Mutating a nanobody against a head decoration protein

The target is a bacterial head decoration protein: MVKIINLTPHPVIVLRDDPTGSIVGVTGVGSVVEKGKFALVATIAPAGPVARAAQLDKPAGEVGINGYPVPLIMSSYGEPNDLPAPKDGTLYVVSILTAQAAKAAGRITSDLLVTSDPVRDAAGKIVGCRKFAIV

The starting binder is a nanobody, numbered sequentially like the target: QVQLVESGGGLVQAGGSLRLSCAASGIIFSYYDMAWYRQDPGKQRALVARILVDGITVYDDSVKGRFTISRDNAKNTVHLQMNSLKPEDTAVYYCNAESIDGIDEYWGQGTQVTVSS

Computed backbone of the complex, before any changes:
């Protein structure tokens, strides 16, 4: 039995397509948008300290714009904080930025789930996901 | 640290135009849907316009045809072109960023738009 631990600050809402479902939303990308009905599969509550990547900014020189030097920074994310080591039988839900930072730092990421395939309301706000992805 | 800084608000006569700008720092801009919200006194913030990372736009019905949201990923900015302004458009306007996984959300401090009759 696989244990799923949500290390994000918010409940993760997992949905499935269901023509009898009470949740109305849209899926898809670009100009291909599909309206549908969905049912709740799970609400995965936050369960511990949030795993976050620290932002790192380094000076990267300047660019001249109309004769004025505008400073440049190189922005990146450092090694994630509060991300447990991989543990057999456990998967961790993290933000996509945290998962990518972990990968860049050399951590195996096969145990890190990010939400994928969002369902959006009429205002375009994400209300849940239909899939998880591994980065 | 994440910062969203709005500019371009002010006082304008009805029928006039304003262009709001929001400069984002501390985020990887291409991972965020950007939006403008408005807040009237004593009310919750309401969506005005949203632009997704893929360029899809959503507008409140009251502003369709008058307002245009756009984003410049190279400059980490989002803009709201506000044309044919009405006194009813008077509000504080907030820049909003939501990560494409829905996990992180950030707000600017707001910019006042006042439309006089």

All structures and binding changes here come from computer predictions, not lab measurements.

Under I100→K, predicted binding to the target is essentially unaffected. The binder's I100, in CDR3, only grazes the target's I126, and lysine likewise just brushes I96, R120 and I126. With so little contact either way, the position seems able to take a flexible, charged side chain. The starting design remains the current lead.

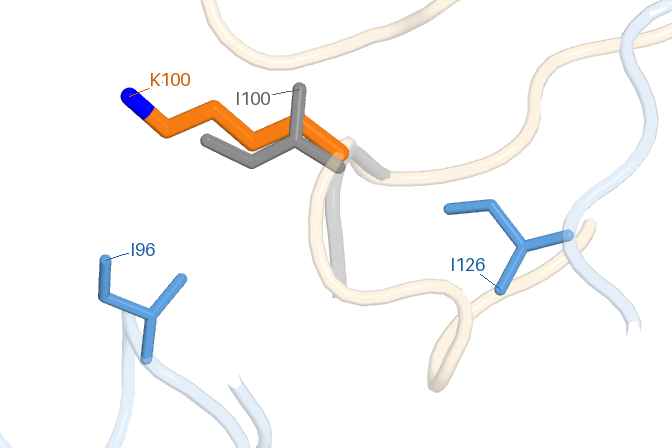
I100→K near the target's I96 and I126, with the old side chain in gray, the new one in orange and target residues in blue. The close-ups each come from a single predicted structure, whose polar contacts are dashed; only those that persist from model to model count as bonds in the text.

Mutant D33→L has sharply diminished predicted binding. In CDR1, the binder's D33 forms a salt bridge with the target's R120. Leucine is similar in size but cannot pair with a positive charge, and the model finds no reliable placement for this mutant. The salt bridge is probably an anchor, and the aspartate stays.

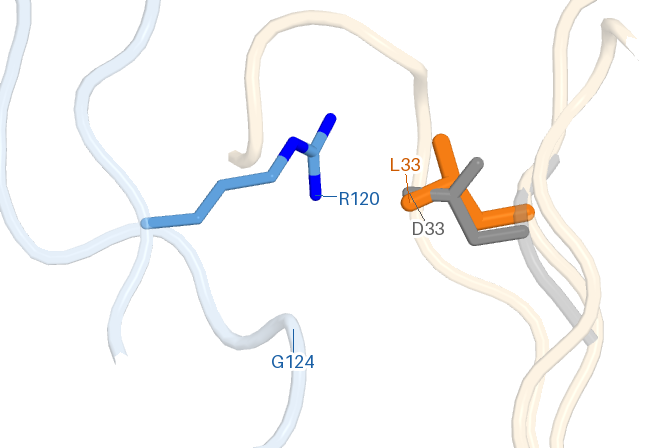
D33→L beside the target's R120 and G124.

Predicted binding after I27→L + Y32→R deteriorates badly. Both CDR1 residues make only glancing contact beforehand, I27 with the target's Q55 and Y77, and Y32 with its L97. Afterwards the complex has no dependable geometry. Such faint contacts don't explain the loss, and neither mutation can be blamed alone. Both are dropped.

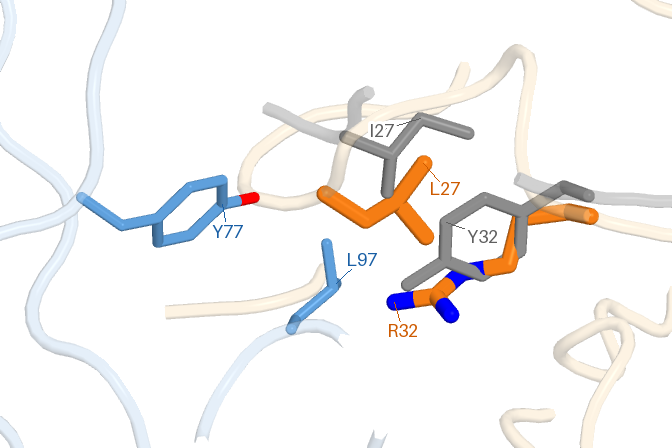
I27→L + Y32→R with the target's Y77 and L97.

Next is I28→T, and the predicted verdict is neutral. The binder's I28, also in CDR1, rests against the target's Y77, which the smaller, more polar threonine hardly reaches. That bit of hydrophobic packing apparently contributes little, and the current lead is unchanged.

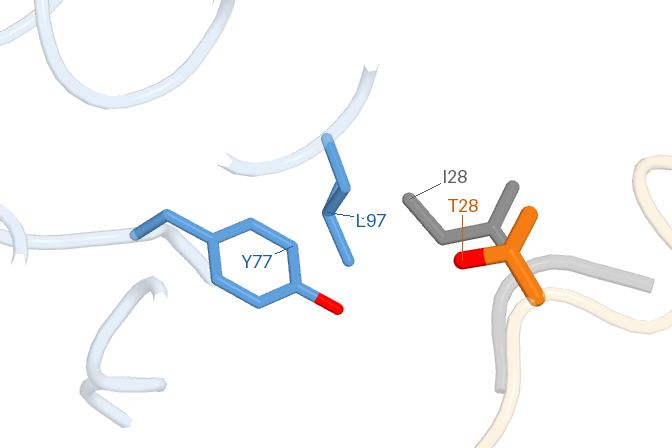
I28→T near the target's Y77 and L97.

For the D101→R variant, the interface is predicted to bind better. The CDR3 aspartate hydrogen-bonds to the backbone of the target's I96, while its own backbone bonds to T115. Arginine instead lies against I96, as its long hydrocarbon stem allows.

The surroundings adjust too. The binder's Y31 trades the target's L97 for I96, and its E98 gains packing on K125 and a hydrogen bond to the I126 backbone. The binder's I28 and framework L47 lose their packing on the target's Y77 and A123, respectively. The gain may come from this wider resettling as much as from the arginine's own contact. This mutant becomes the current lead.

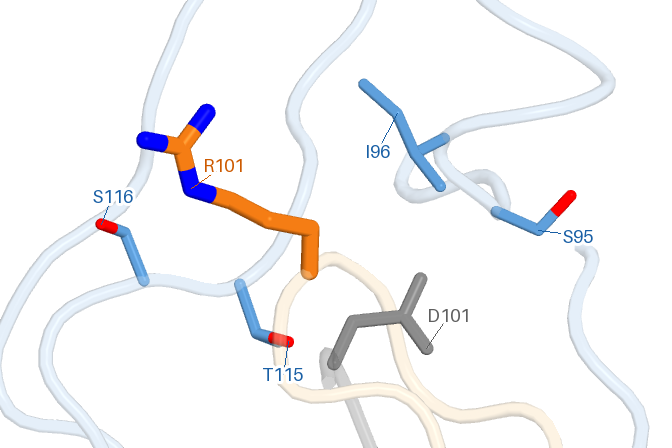
D101→R among the target's S95, I96, T115 and S116.

With G26→A + L52→W on the binder, predicted binding is far down against the current lead. G26 in CDR1 only skims the target's L97, whereas L52 in CDR2 leans on the target's R120, the partner of the binder's D33. The mutant cannot be placed with confidence. Tryptophan may crowd that salt bridge, or alanine may restrict a loop that needs glycine's flexibility. Neither is kept.

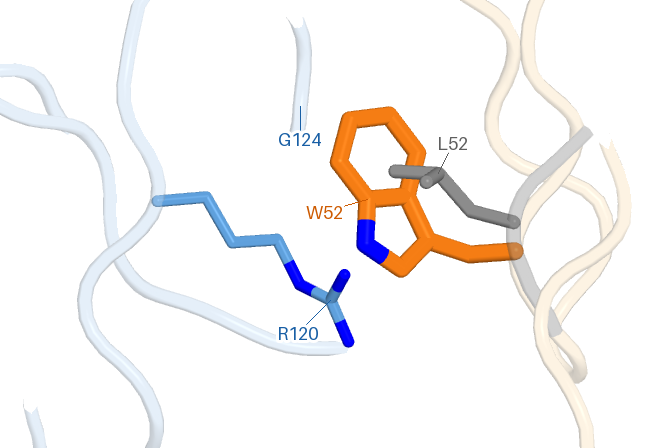
L52→W beside the target's R120 and G124.

Under I103→T, predicted binding is much better. In the current lead, this CDR3 isoleucine nestles against the target's T8, H10 and V12. Threonine keeps that packing and adds hydrogen bonds to T8 and the backbone of H10, although the binder's G102 loses a backbone bond to the target's T115.

Threonine branches at the same carbon as isoleucine but carries a hydroxyl, so it plausibly fits the same spot while satisfying the polar groups there. T103 joins R101 in the current lead.

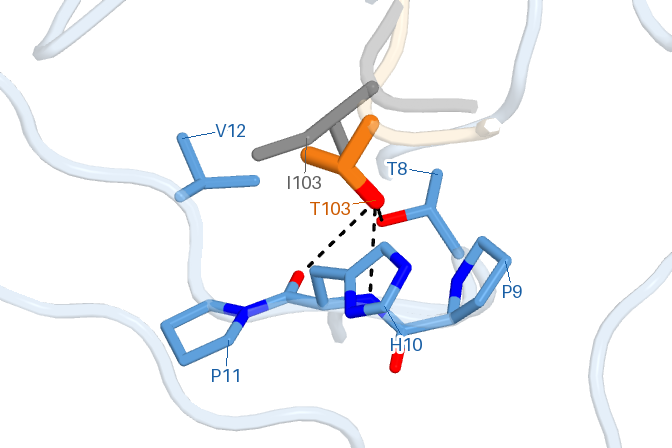
I103→T against the target's stretch from T8 to V12.

Mutant I100→W shows greatly diminished predicted binding. By now the binder's I100 packs against the target's I126, and tryptophan sits against P118 instead. Its CDR3 neighbors suffer: R101 loses its packing and backbone bond with the target's I96, and T103 loses its bond to the H10 backbone. Since flexible lysine was tolerated in the starting design, the likely problem is a bulky, rigid ring displacing the loop. Isoleucine stays.

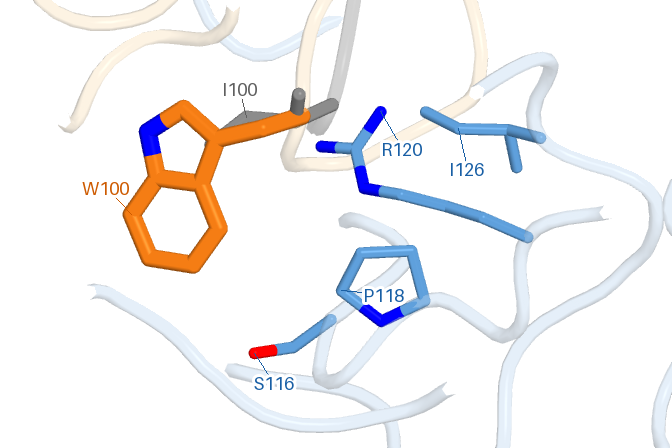
I100→W with the target's S116, P118, R120 and I126.

Modelled binding after S99→G + I100→L deteriorates severely. In CDR3, S99 lightly touches the target's I126 and I100 packs against it, but the double mutant yields no trustworthy complex. Glycine could loosen the loop, and leucine's different branching could alter its fit. The two effects cannot be separated, and the pair is discarded.

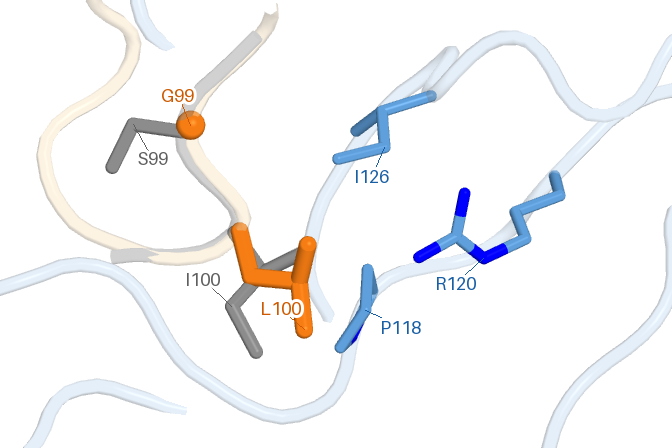
S99→G + I100→L near the target's P118, R120 and I126.

For Y31→I, the computed verdict is a large loss. The CDR1 tyrosine lies on the target's I96, which the shorter isoleucine scarcely reaches. The binder's G102 regains its backbone bond to the target's T115, but its I100 comes away from I126, and its R101 loses both packing and backbone bonding with I96. The aromatic ring may help seat CDR3 in a way that hydrophobicity alone cannot. Y31 is retained.

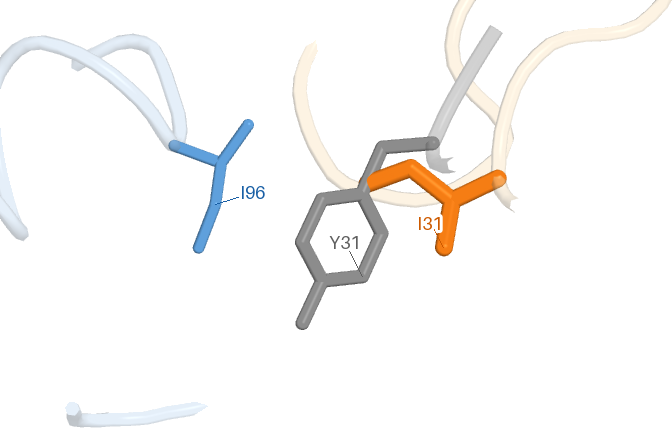
Y31→I next to the target's I96.

For the I56→R + V58→F variant, the modelled interface binds better. Both positions are in CDR2. I56 rests on the target's G30, while arginine hydrogen-bonds to the backbone of the target's G28 and packs on its V33, at the price of sitting near the like-charged R120. V58 contacts only the target's A123, whereas phenylalanine spreads across A122, A123 and G124, small residues that leave room for a flat ring.

Elsewhere, the binder's I28, Y32 and R101 gain packing on the target's Q100, L97 and V114, respectively, while its Q1, D54 and E98 lose contacts. This mutant alone cannot divide the credit, and both mutations enter the current lead.

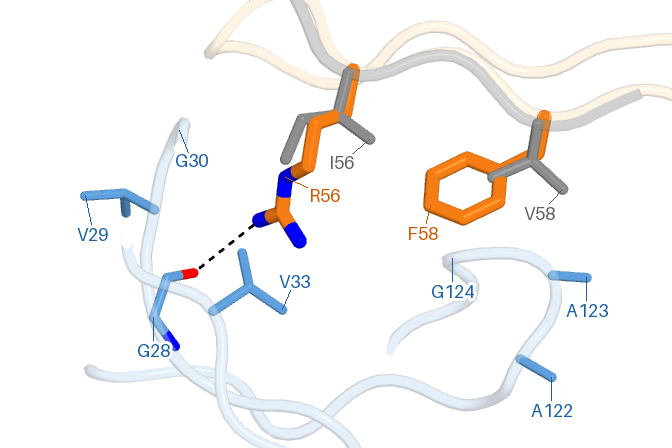
I56→R + V58→F with the target's G28 to G30, V33 and A122 to G124.

D33→I on the binder sends predicted binding far below the current lead. Isoleucine, like leucine before it, removes the CDR1 salt bridge to the target's R120 and leaves no convincing bound arrangement. With two differently shaped hydrophobic residues faring alike, the missing negative charge is the likeliest cause. D33 stays.

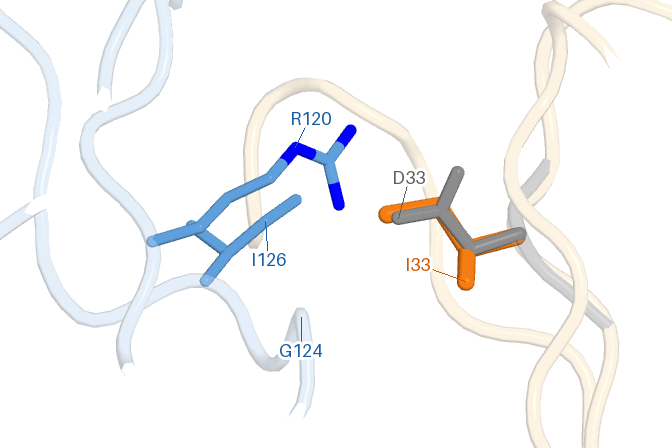
D33→I, laid onto the earlier design's pose, with the target's R120, G124 and I126.

Under L52→R, binding is predicted to be much worse. The CDR2 leucine packs against the target's R120, and with arginine in its place the model cannot settle on a complex. Repulsion between the two arginines is plausible. So is crowding, which would also fit the earlier mutant containing tryptophan here. The current lead keeps its compact, neutral leucine.

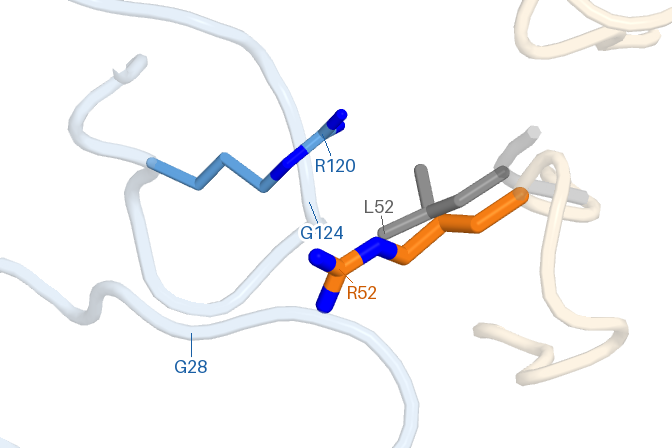
L52→R near the target's G28, R120 and G124.

Mutant E98→D + T103→S has diminished predicted binding. Both mutations shrink a CDR3 side chain by one carbon. Aspartate preserves the salt bridge to the target's K125 but gives up glutamate's packing on I126. Serine still packs on the target's T8 and H10 and bonds to the backbone of H10, and now of P11, but loses the V12 contact and the hydrogen bond to T8. The extra carbon may matter at either position or both, and neither mutation is adopted.

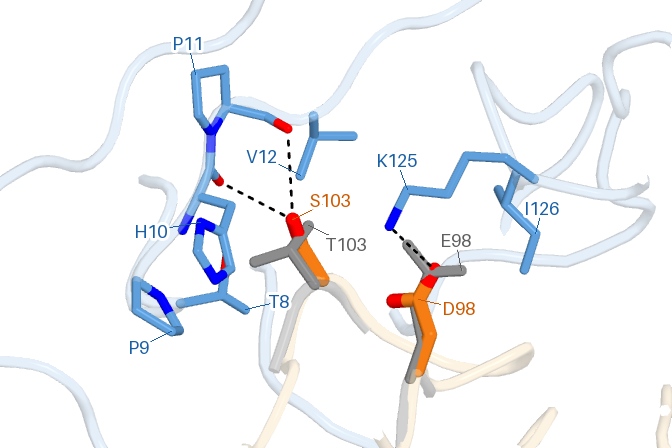
E98→D + T103→S with the target's T8 to V12, K125 and I126.

Computed binding after D104→M deteriorates. This CDR3 aspartate, paired with the target's R52 in the starting design, now rests on the target's P9. Methionine keeps P9 and also reaches V50 and S95, and the binder's L52 picks up the target's G124. However, the binder's I28 and Y32 both leave the target's L97, and I28 also leaves Q100. The local gain may be outweighed by CDR1 slipping off that helix, or the lost charge may matter. D104 is kept.

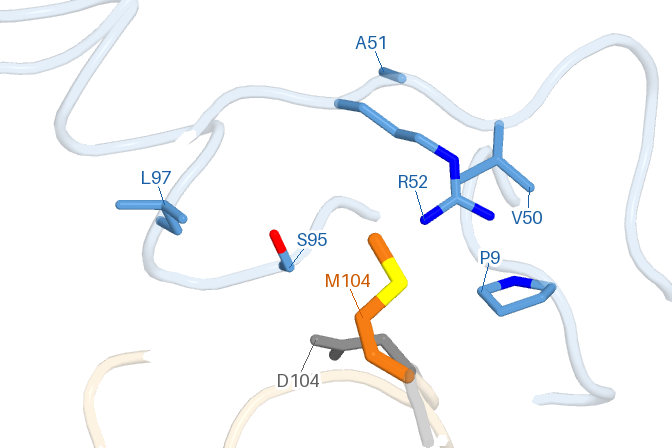
D104→M among the target's P9, V50, A51, R52, S95 and L97.

For the reversion F58→V, the predicted verdict is a loss. In CDR2, valine touches just the target's A123, giving up the ring's coverage of A122 and G124. The binder's L52 and E98 gain some packing, but its I28 and Y32 lose the target's Q100 and L97. Because the binder's R56 is still present, this isolates a benefit from phenylalanine, which stays. Whether R56 helps by itself remains open.

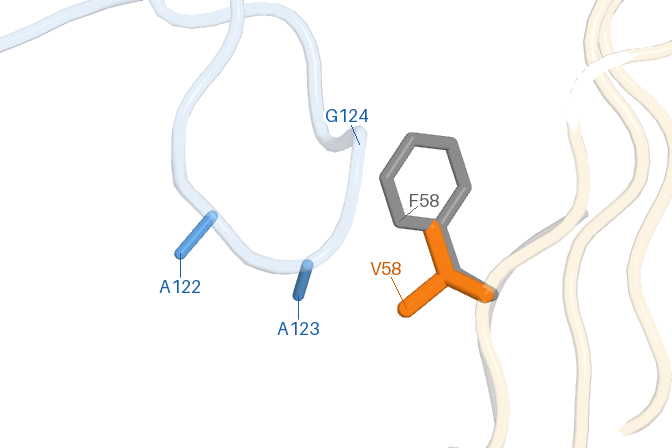
F58→V over the target's A122, A123 and G124.

For the F58→Y + R101→L variant, the interface is predicted to bind far worse. In CDR2, tyrosine covers the same target residues as phenylalanine, A122 to G124. In CDR3, leucine still touches the target's I96, but swaps V114 for S116 and lacks the backbone bond that R101 makes with I96. Despite a few new contacts elsewhere in CDR3, CDR1 loses its packing on the target's L97 and Q100. The contacts point toward position 101, though tyrosine's hydroxyl cannot be cleared. Both mutations are left out.

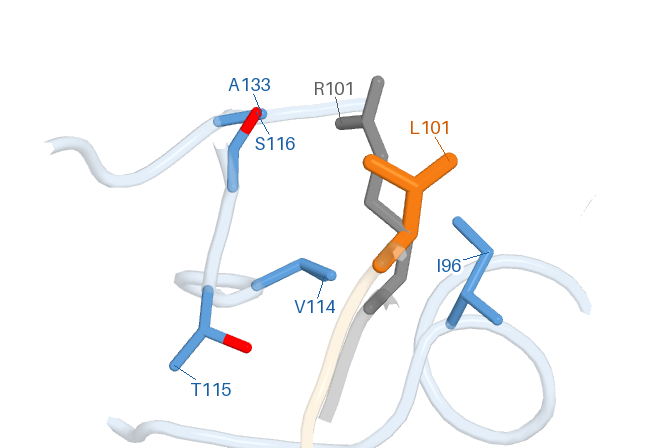
R101→L among the target's I96, V114, T115, S116 and A133.

The best design overall carries I56→R + V58→F + D101→R + I103→T. It has a confidently modelled interface and is predicted to bind far better than the start: QVQLVESGGGLVQAGGSLRLSCAASGIIFSYYDMAWYRQDPGKQRALVARILVDGRTFYDDSVKGRFTISRDNAKNTVHLQMNSLKPEDTAVYYCNAESIRGTDEYWGQGTQVTVSS

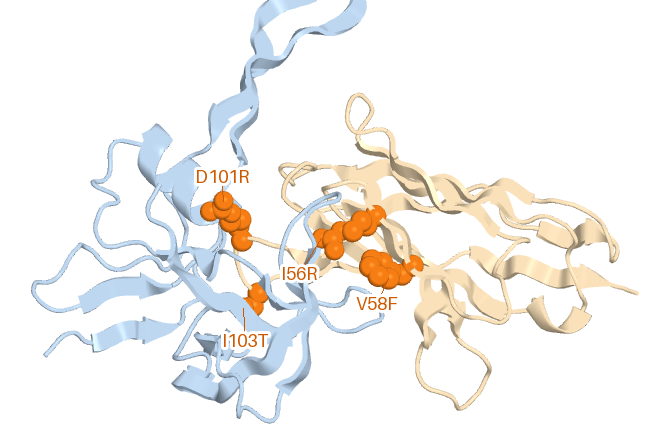
The whole final complex, with the target in pale blue, the binder in pale orange and the side chains that differ from the start as orange spheres.

Against this target, the predictions favor a binder with aspartate at 33 to pair with the target's R120, and a compact, neutral leucine at 52 alongside it. They favor phenylalanine at 58 across the target's A122 to G124, and tyrosine at 31 and arginine at 101 against its I96. At 103 they prefer threonine, which both packs and hydrogen-bonds around the target's T8, H10 and V12. The binder's E98 bridges to the target's K125 and its R56 reaches the G28 backbone, though neither is tested alone.

The changes to avoid, by these predictions, are hydrophobic replacements at binder positions 33 and 104, isoleucine at 31, arginine at 52 and a bulky ring at 100. A new contact is worth having when the rest of the interface stays seated, especially CDR3 on the target's I96 and CDR1 on its L97 and Q100.